Scientist: The target is a calponin-homology (CH) domain-containing protein from Protostomia: MNAFKQMDKSANPAGAKGAPKMTRSPSAIKQMLLEWTKAMTSEYENVEVTNFSSSWNNGMAFCALIHHFYPDSFDFSKLDPKQRRANFNLAFDKAEELADIAPLLDVEDMVKMKNPDWKCVFTYVQSFYRKLRDHERNKAAPAKLPPTAEQ

The starting minibinder is: SPSAAAREEDEQYIEMAIQTIEILKDDDDDDDDGPESREYQERMAAKRQKLIAELREELEELKRRQ

All structures and outcomes here come from computed predictions, not from measurements of binding.

Does the K47W variant retain less affinity for the target than the starting design?

Colleague: Yes, it is predicted to retain less. Binder Lys47, on helix 2, hydrogen-bonds to the target's Leu104 backbone, forms a salt bridge with Asp106 and rests against Cys120. With tryptophan, no reliable bound arrangement emerges. The site probably suits a slender, positive side chain better than a bulky ring.

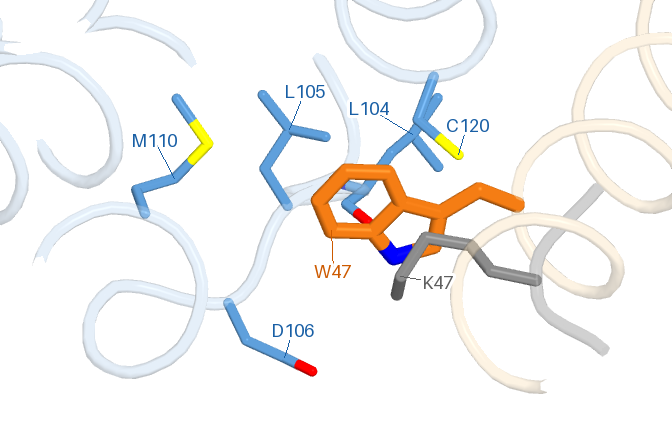
K47W on the earlier pose, old side chain gray and new orange, with target Leu104, Asp106 and Cys120 in blue. Here and below, any dashes link polar atoms that lie close in one sampled model; the discussion ignores those that don't recur across predictions.

Scientist: If Q12M/Y13N/E36L were made, would you call the result a stronger or weaker binder?

Colleague: Neither; predicted binding is comparable, so the start remains the running best. Met12 settles against target Arg24 and Met32, and Asn13 trades a hydrogen bond to target Arg130 for one to Arg133. Leu36 loses the glutamate's contact with target Met113. Gains and losses may cancel.

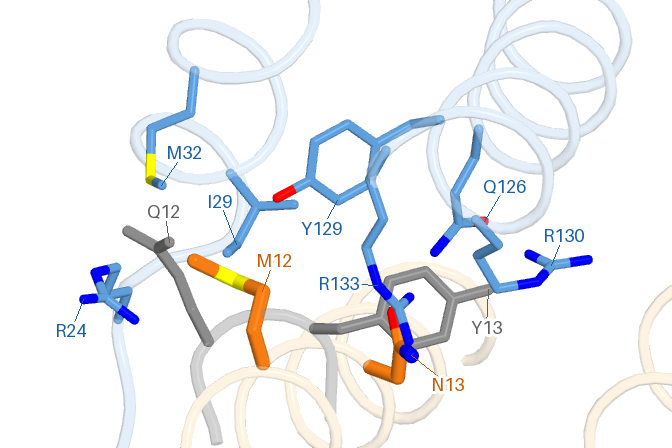
Y13N and Q12M with target Arg24, Met32, Arg130 and Arg133.

Scientist: Quick sanity check on E9A/Q19R/K47E: gain, loss, or wash?

Colleague: A large predicted loss, with no dependable placement of the binder. Its Glu9 only grazes target Arg133, but Gln19 hydrogen-bonds to the target's Arg24 backbone. Arginine there could repel Arg24, and Glu47 could repel target Asp106, though this round cannot separate the effects.

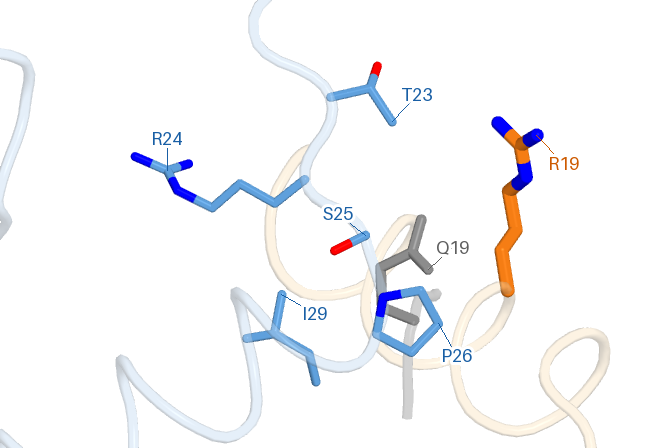
Q19R on the earlier pose, with target Arg24, Pro26 and Ile29.

Scientist: M44L/L62A: good idea or bad idea for binding?

Colleague: Neither, really. Predicted binding holds steady, and neither mutation is kept. Leu44 preserves methionine's contact with target Asp117 but not Asp109, while Ala62 gives up a faint touch on target Arg130. Those contacts look dispensable.

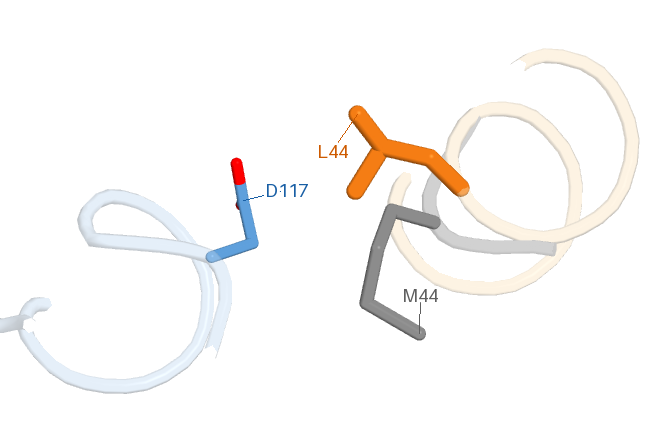
M44L beside target Asp117, with the old binder laid onto the new pose.

Scientist: Does the Q12F variant retain less affinity than the running best?

Colleague: No, it is predicted to hold more, and becomes the running best. Gln12, on helix 1, only brushes target Arg24 and Tyr129, whereas phenylalanine lies against Met32 and Tyr129. Its ring probably covers this nonpolar patch better than a polar amide can.

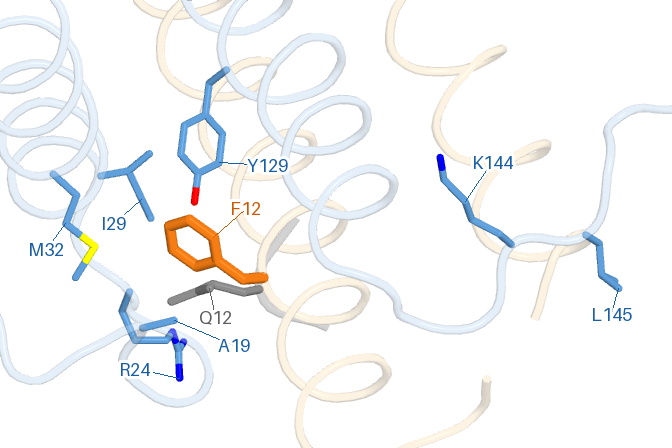
Q12F with target Arg24, Ile29, Met32 and Tyr129.

Scientist: If Y13D/Q19A were added, would the binder be stronger or weaker?

Colleague: Stronger, by prediction, and both mutations carry forward. Asp13 replaces tyrosine's packing against target Arg130 with a salt bridge to Arg133. Ala19 keeps the contact with target Ile29 and adds Pro26. An acid plausibly suits the arginines and a methyl group the nonpolar surface, but neither change is tested alone.

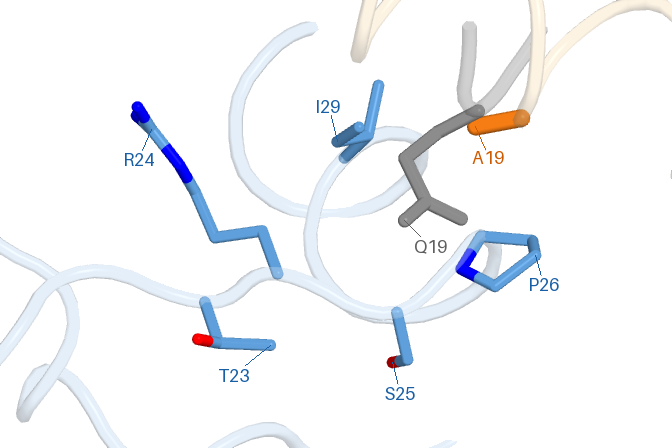
Q19A with target Arg24, Pro26 and Ile29.

Scientist: D13E/T20I/K47H: gain, loss, or wash?

Colleague: A large loss in modelled binding, and the binder shifts. Glu13 still pairs with target Arg133. Ile20 stays against target Phe122 but lacks threonine's hydroxyl for bonding to Gln126. His47 loses lysine's hydrogen bond to the target's Leu104 backbone and its contact with Cys120. Either missing bond could matter.

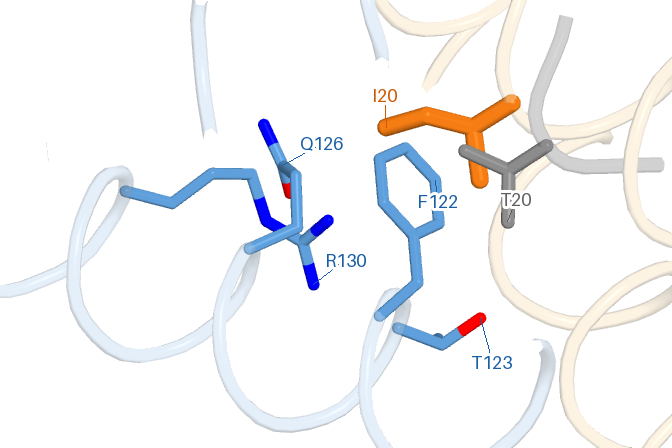
T20I with target Phe122, Thr123 and Gln126.

Scientist: Is D28Y/L51S a good idea or a bad one for binding?

Colleague: Bad idea; predicted binding drops. In the binder's loop, Tyr28 makes fuller contact with target Lys119 than aspartate does. On helix 2, however, Ser51 hardly reaches target Leu104 and Thr123, which leucine covers. Losing that nonpolar bulk is a likely cause, though other contacts also rearrange.

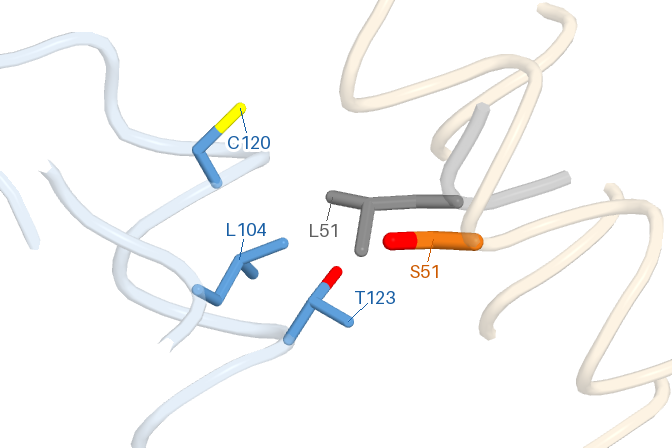
L51S with target Leu104, Cys120 and Thr123.

Scientist: Does E8K/E15L/D29L retain less affinity than the running best?

Colleague: Yes, far less is predicted. Binder Glu15 holds target Arg24 through packing, a salt bridge and a hydrogen bond to its backbone; leucine keeps none of these. Leu29 swaps a hydrogen bond to target Trp118 for packing, and binder position 8 makes no lasting contact either way. The lost polar interactions may explain the drop.

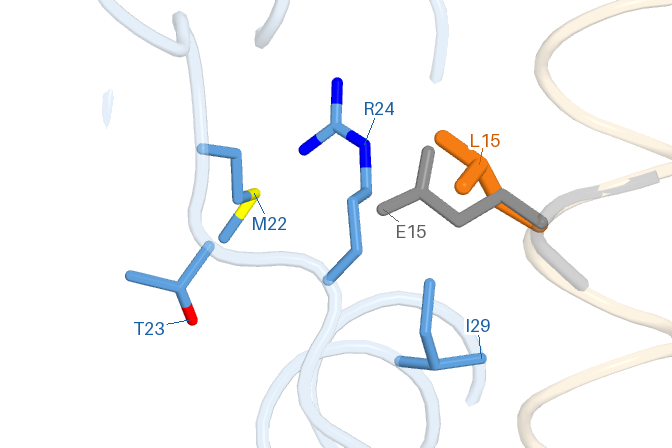
E15L with target Thr23, Arg24 and Ile29.

Scientist: Would you call D32A a stronger or weaker binder?

Colleague: Neither; it is computed to be comparable and is not kept. This loop position has no persistent target contact with either side chain. Binder Asp29 loses its hydrogen bond to target Trp118, which suggests that bond matters little.

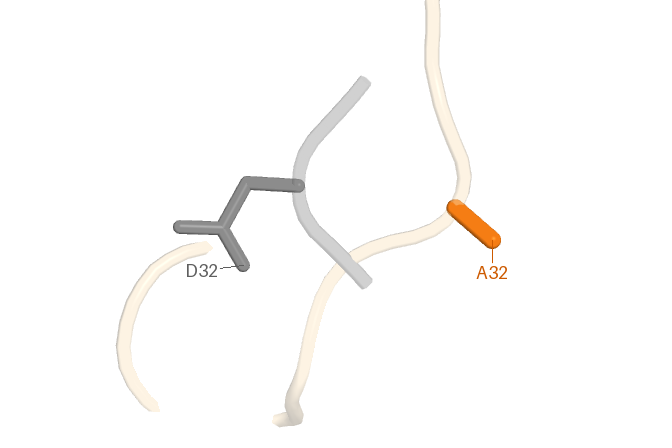
D32A, with the old binder laid onto the new pose and no target residue close enough to draw.

Scientist: Quick check on R48Y: gain, loss, or wash?

Colleague: A large predicted loss. Arg48, on helix 2, forms a salt bridge with target Asp117 and leans on Lys119. Tyrosine meets target Thr123 instead, the binder moves, and its Glu15 loses the salt bridge to target Arg24. The charge pair at Arg48 may help position the whole binder.

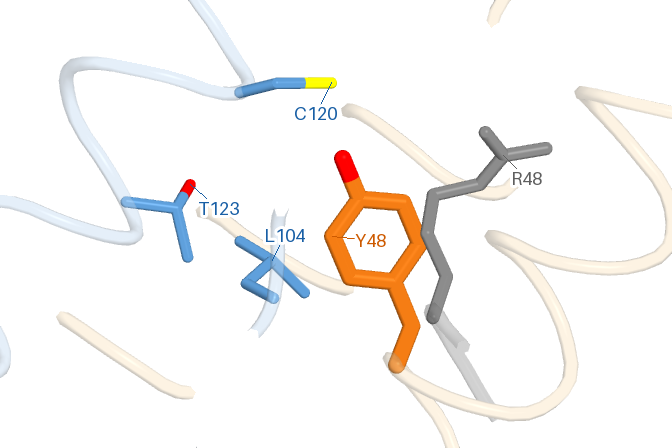
R48Y with target Leu104, Cys120 and Thr123, the old binder laid onto the new pose.

Scientist: L24H/R43Q: good idea or bad idea?

Colleague: Bad idea; expected binding drops sharply. In the running best, Leu24 lies against target Lys119, and Arg43 pairs with target Asp106 and Asp109. The mutations make one position more polar and neutralize the other, but the variant's placement is too uncertain to show which hurts.

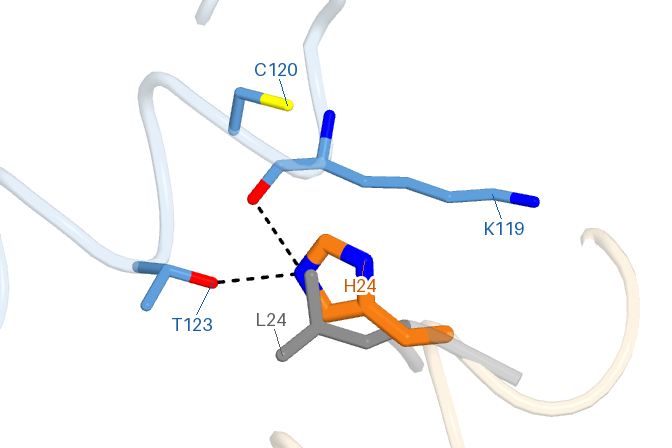
L24H with target Lys119, Cys120 and Thr123.

Scientist: Does E15N/L24I/E54V retain less affinity than the running best?

Colleague: Yes, much less in the prediction. Asn15, shorter and uncharged, loses glutamate's hold on target Arg24. The binder shifts, with Ile24 against target Pro26 and Trp118 and its backbone bonding to Lys119. Position 54 goes from no stable contact to skimming target Leu104. Releasing Arg24 is again a suspect, though not isolated.

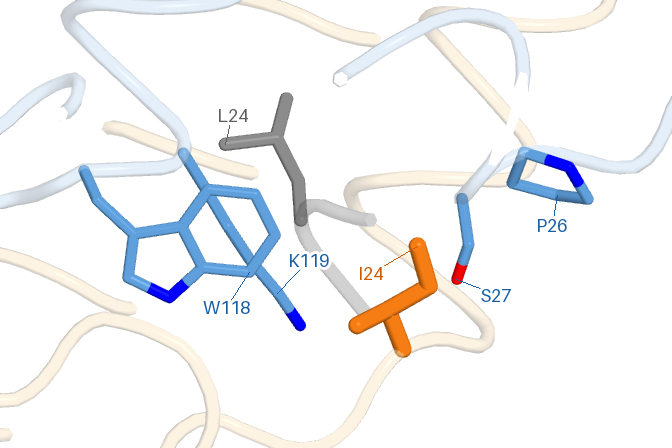
L24I with target Pro26, Trp118 and Lys119, the old binder laid onto the new pose.

Scientist: If D13A/E15W were made, would the result be stronger or weaker?

Colleague: Much weaker, as modelled. Ala13 gives up the salt bridge to target Arg133. Trp15 spreads over target Thr23, Arg24 and Ile29, but loses glutamate's salt bridge and hydrogen bond to Arg24. The added packing apparently cannot make up for removing both acids.

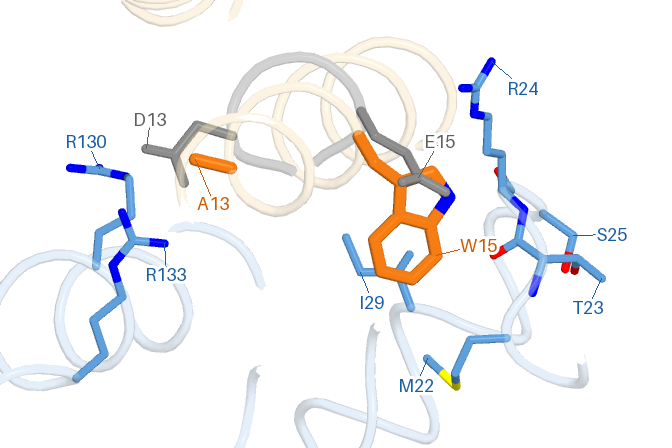
E15W and D13A with target Thr23, Arg24, Ile29 and Arg133.

Scientist: A4P/M44L/E54Y: gain, loss, or wash?

Colleague: A predicted gain, and all three join the running best. Tyr54 reaches target Ala102 and Leu104, nonpolar residues that glutamate leaves unengaged. Leu44 again keeps target Asp117 and loses Asp109, while binder position 4 stays out of contact. The new ring is the likeliest contributor, but no variant isolates it.

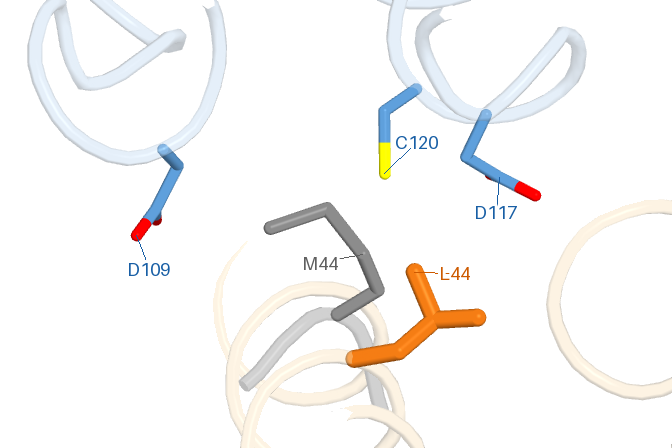
M44L with target Asp109, Asp117 and Cys120.

Scientist: And R43E, good idea or bad idea for binding?

Colleague: Neither, really. Computed binding holds steady, so Arg43 stays. In the current running best it sits near target Lys112, a like charge, and glutamate turns that into a salt bridge as the binder shifts. The contacts don't explain why this brings no gain.

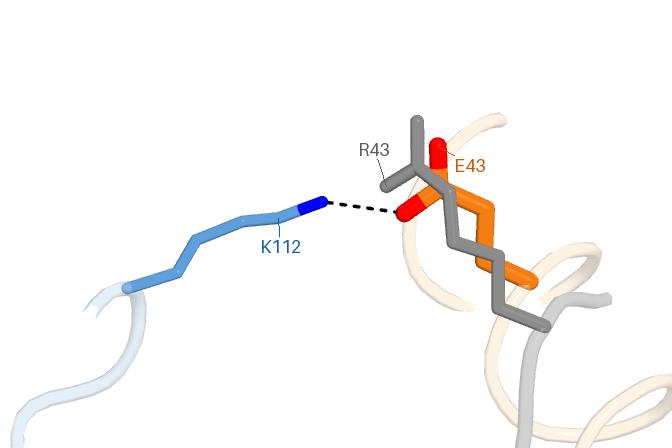
R43E with target Lys112.

Scientist: Does D30S/R48Y retain less affinity than the running best?

Colleague: Yes, it is predicted to retain far less. Ser30 loses aspartate's salt bridge to target Lys119, and Tyr48 loses arginine's to target Asp117. The binder moves, and although the tyrosine hydrogen-bonds to both target residues, neutral contacts seem a poor substitute for the charge pairs.

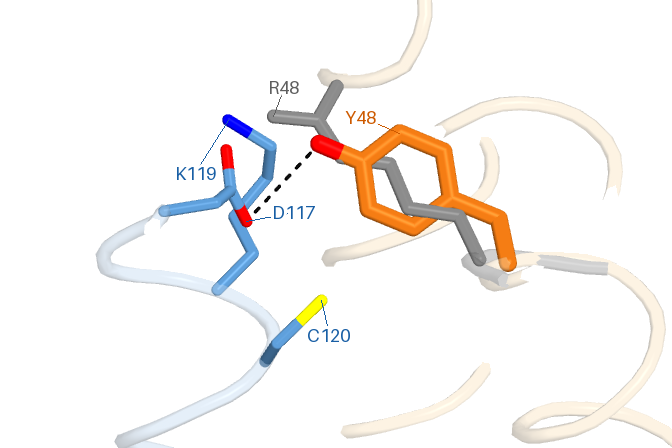
R48Y with target Asp117, Lys119 and Cys120.

Scientist: Would D13N/T20N/D30L make a stronger or weaker binder?

Colleague: Far weaker, by prediction. Asn13 and Leu30 lose the salt bridges to target Arg133 and Lys119, respectively. In a shifted arrangement, Asn20 touches target Trp118 and Phe122 and bonds through its backbone to Lys119, but lacks threonine's hydrogen bond to Gln126. Any of these changes could contribute.

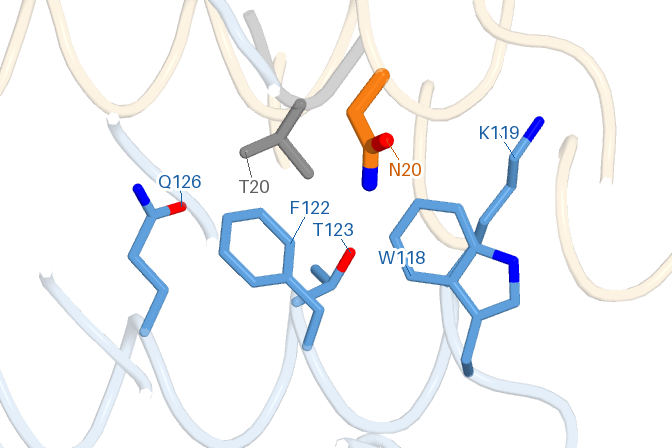
T20N with target Trp118, Lys119, Phe122 and Gln126.

Scientist: Which design comes out best overall?

Colleague: The one carrying A4P/Q12F/Y13D/Q19A/M44L/E54Y. It is predicted to bind far better than the start, with a confidently modelled interface: SPSPAAREEDEFDIEMAIATIEILKDDDDDDDDGPESREYQERLAAKRQKLIAYLREELEELKRRQ

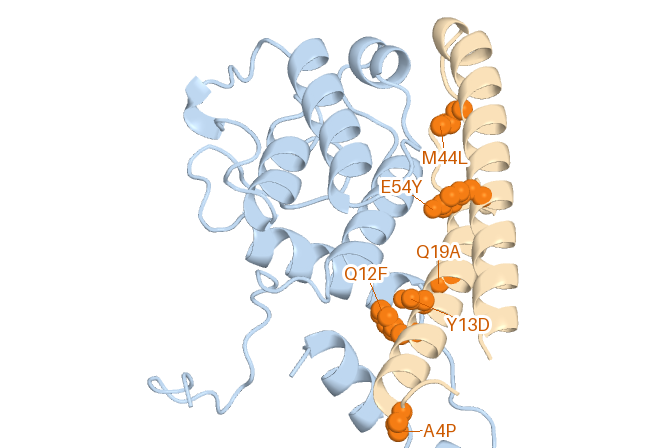
The final complex, target pale blue and binder pale orange, with side chains that differ from the start as orange spheres.

Scientist: What does this target want from a binder?

Colleague: On helix 1, the predictions favor an aromatic ring at position 12 against target Met32 and Tyr129, the only gain traced to a single mutation. Combined mutations suggest acids at 13 and 15 near target Arg133 and Arg24, a small residue at 19 beside target Pro26, and threonine at 20 bonding to target Gln126. Binder Ile23, never varied, and Leu24 supply nonpolar packing around target Lys119, which the binder's acidic loop also engages.

On helix 2, they favor Lys47 at the target's Leu104 backbone and Arg48 paired with target Asp117. Less directly, they support Leu51 and Tyr54 covering the surface around target Leu104. Binder positions 32, 43 and 44 tolerate some change.

The clearest things to avoid are tryptophan at 47 and tyrosine at 48. Variants that replace Glu15 or Thr20, or shrink Leu51, also fare worse in the predictions, though always alongside other mutations. Rings appear most useful where they reach uncovered nonpolar surface while leaving the existing charge pairs in place.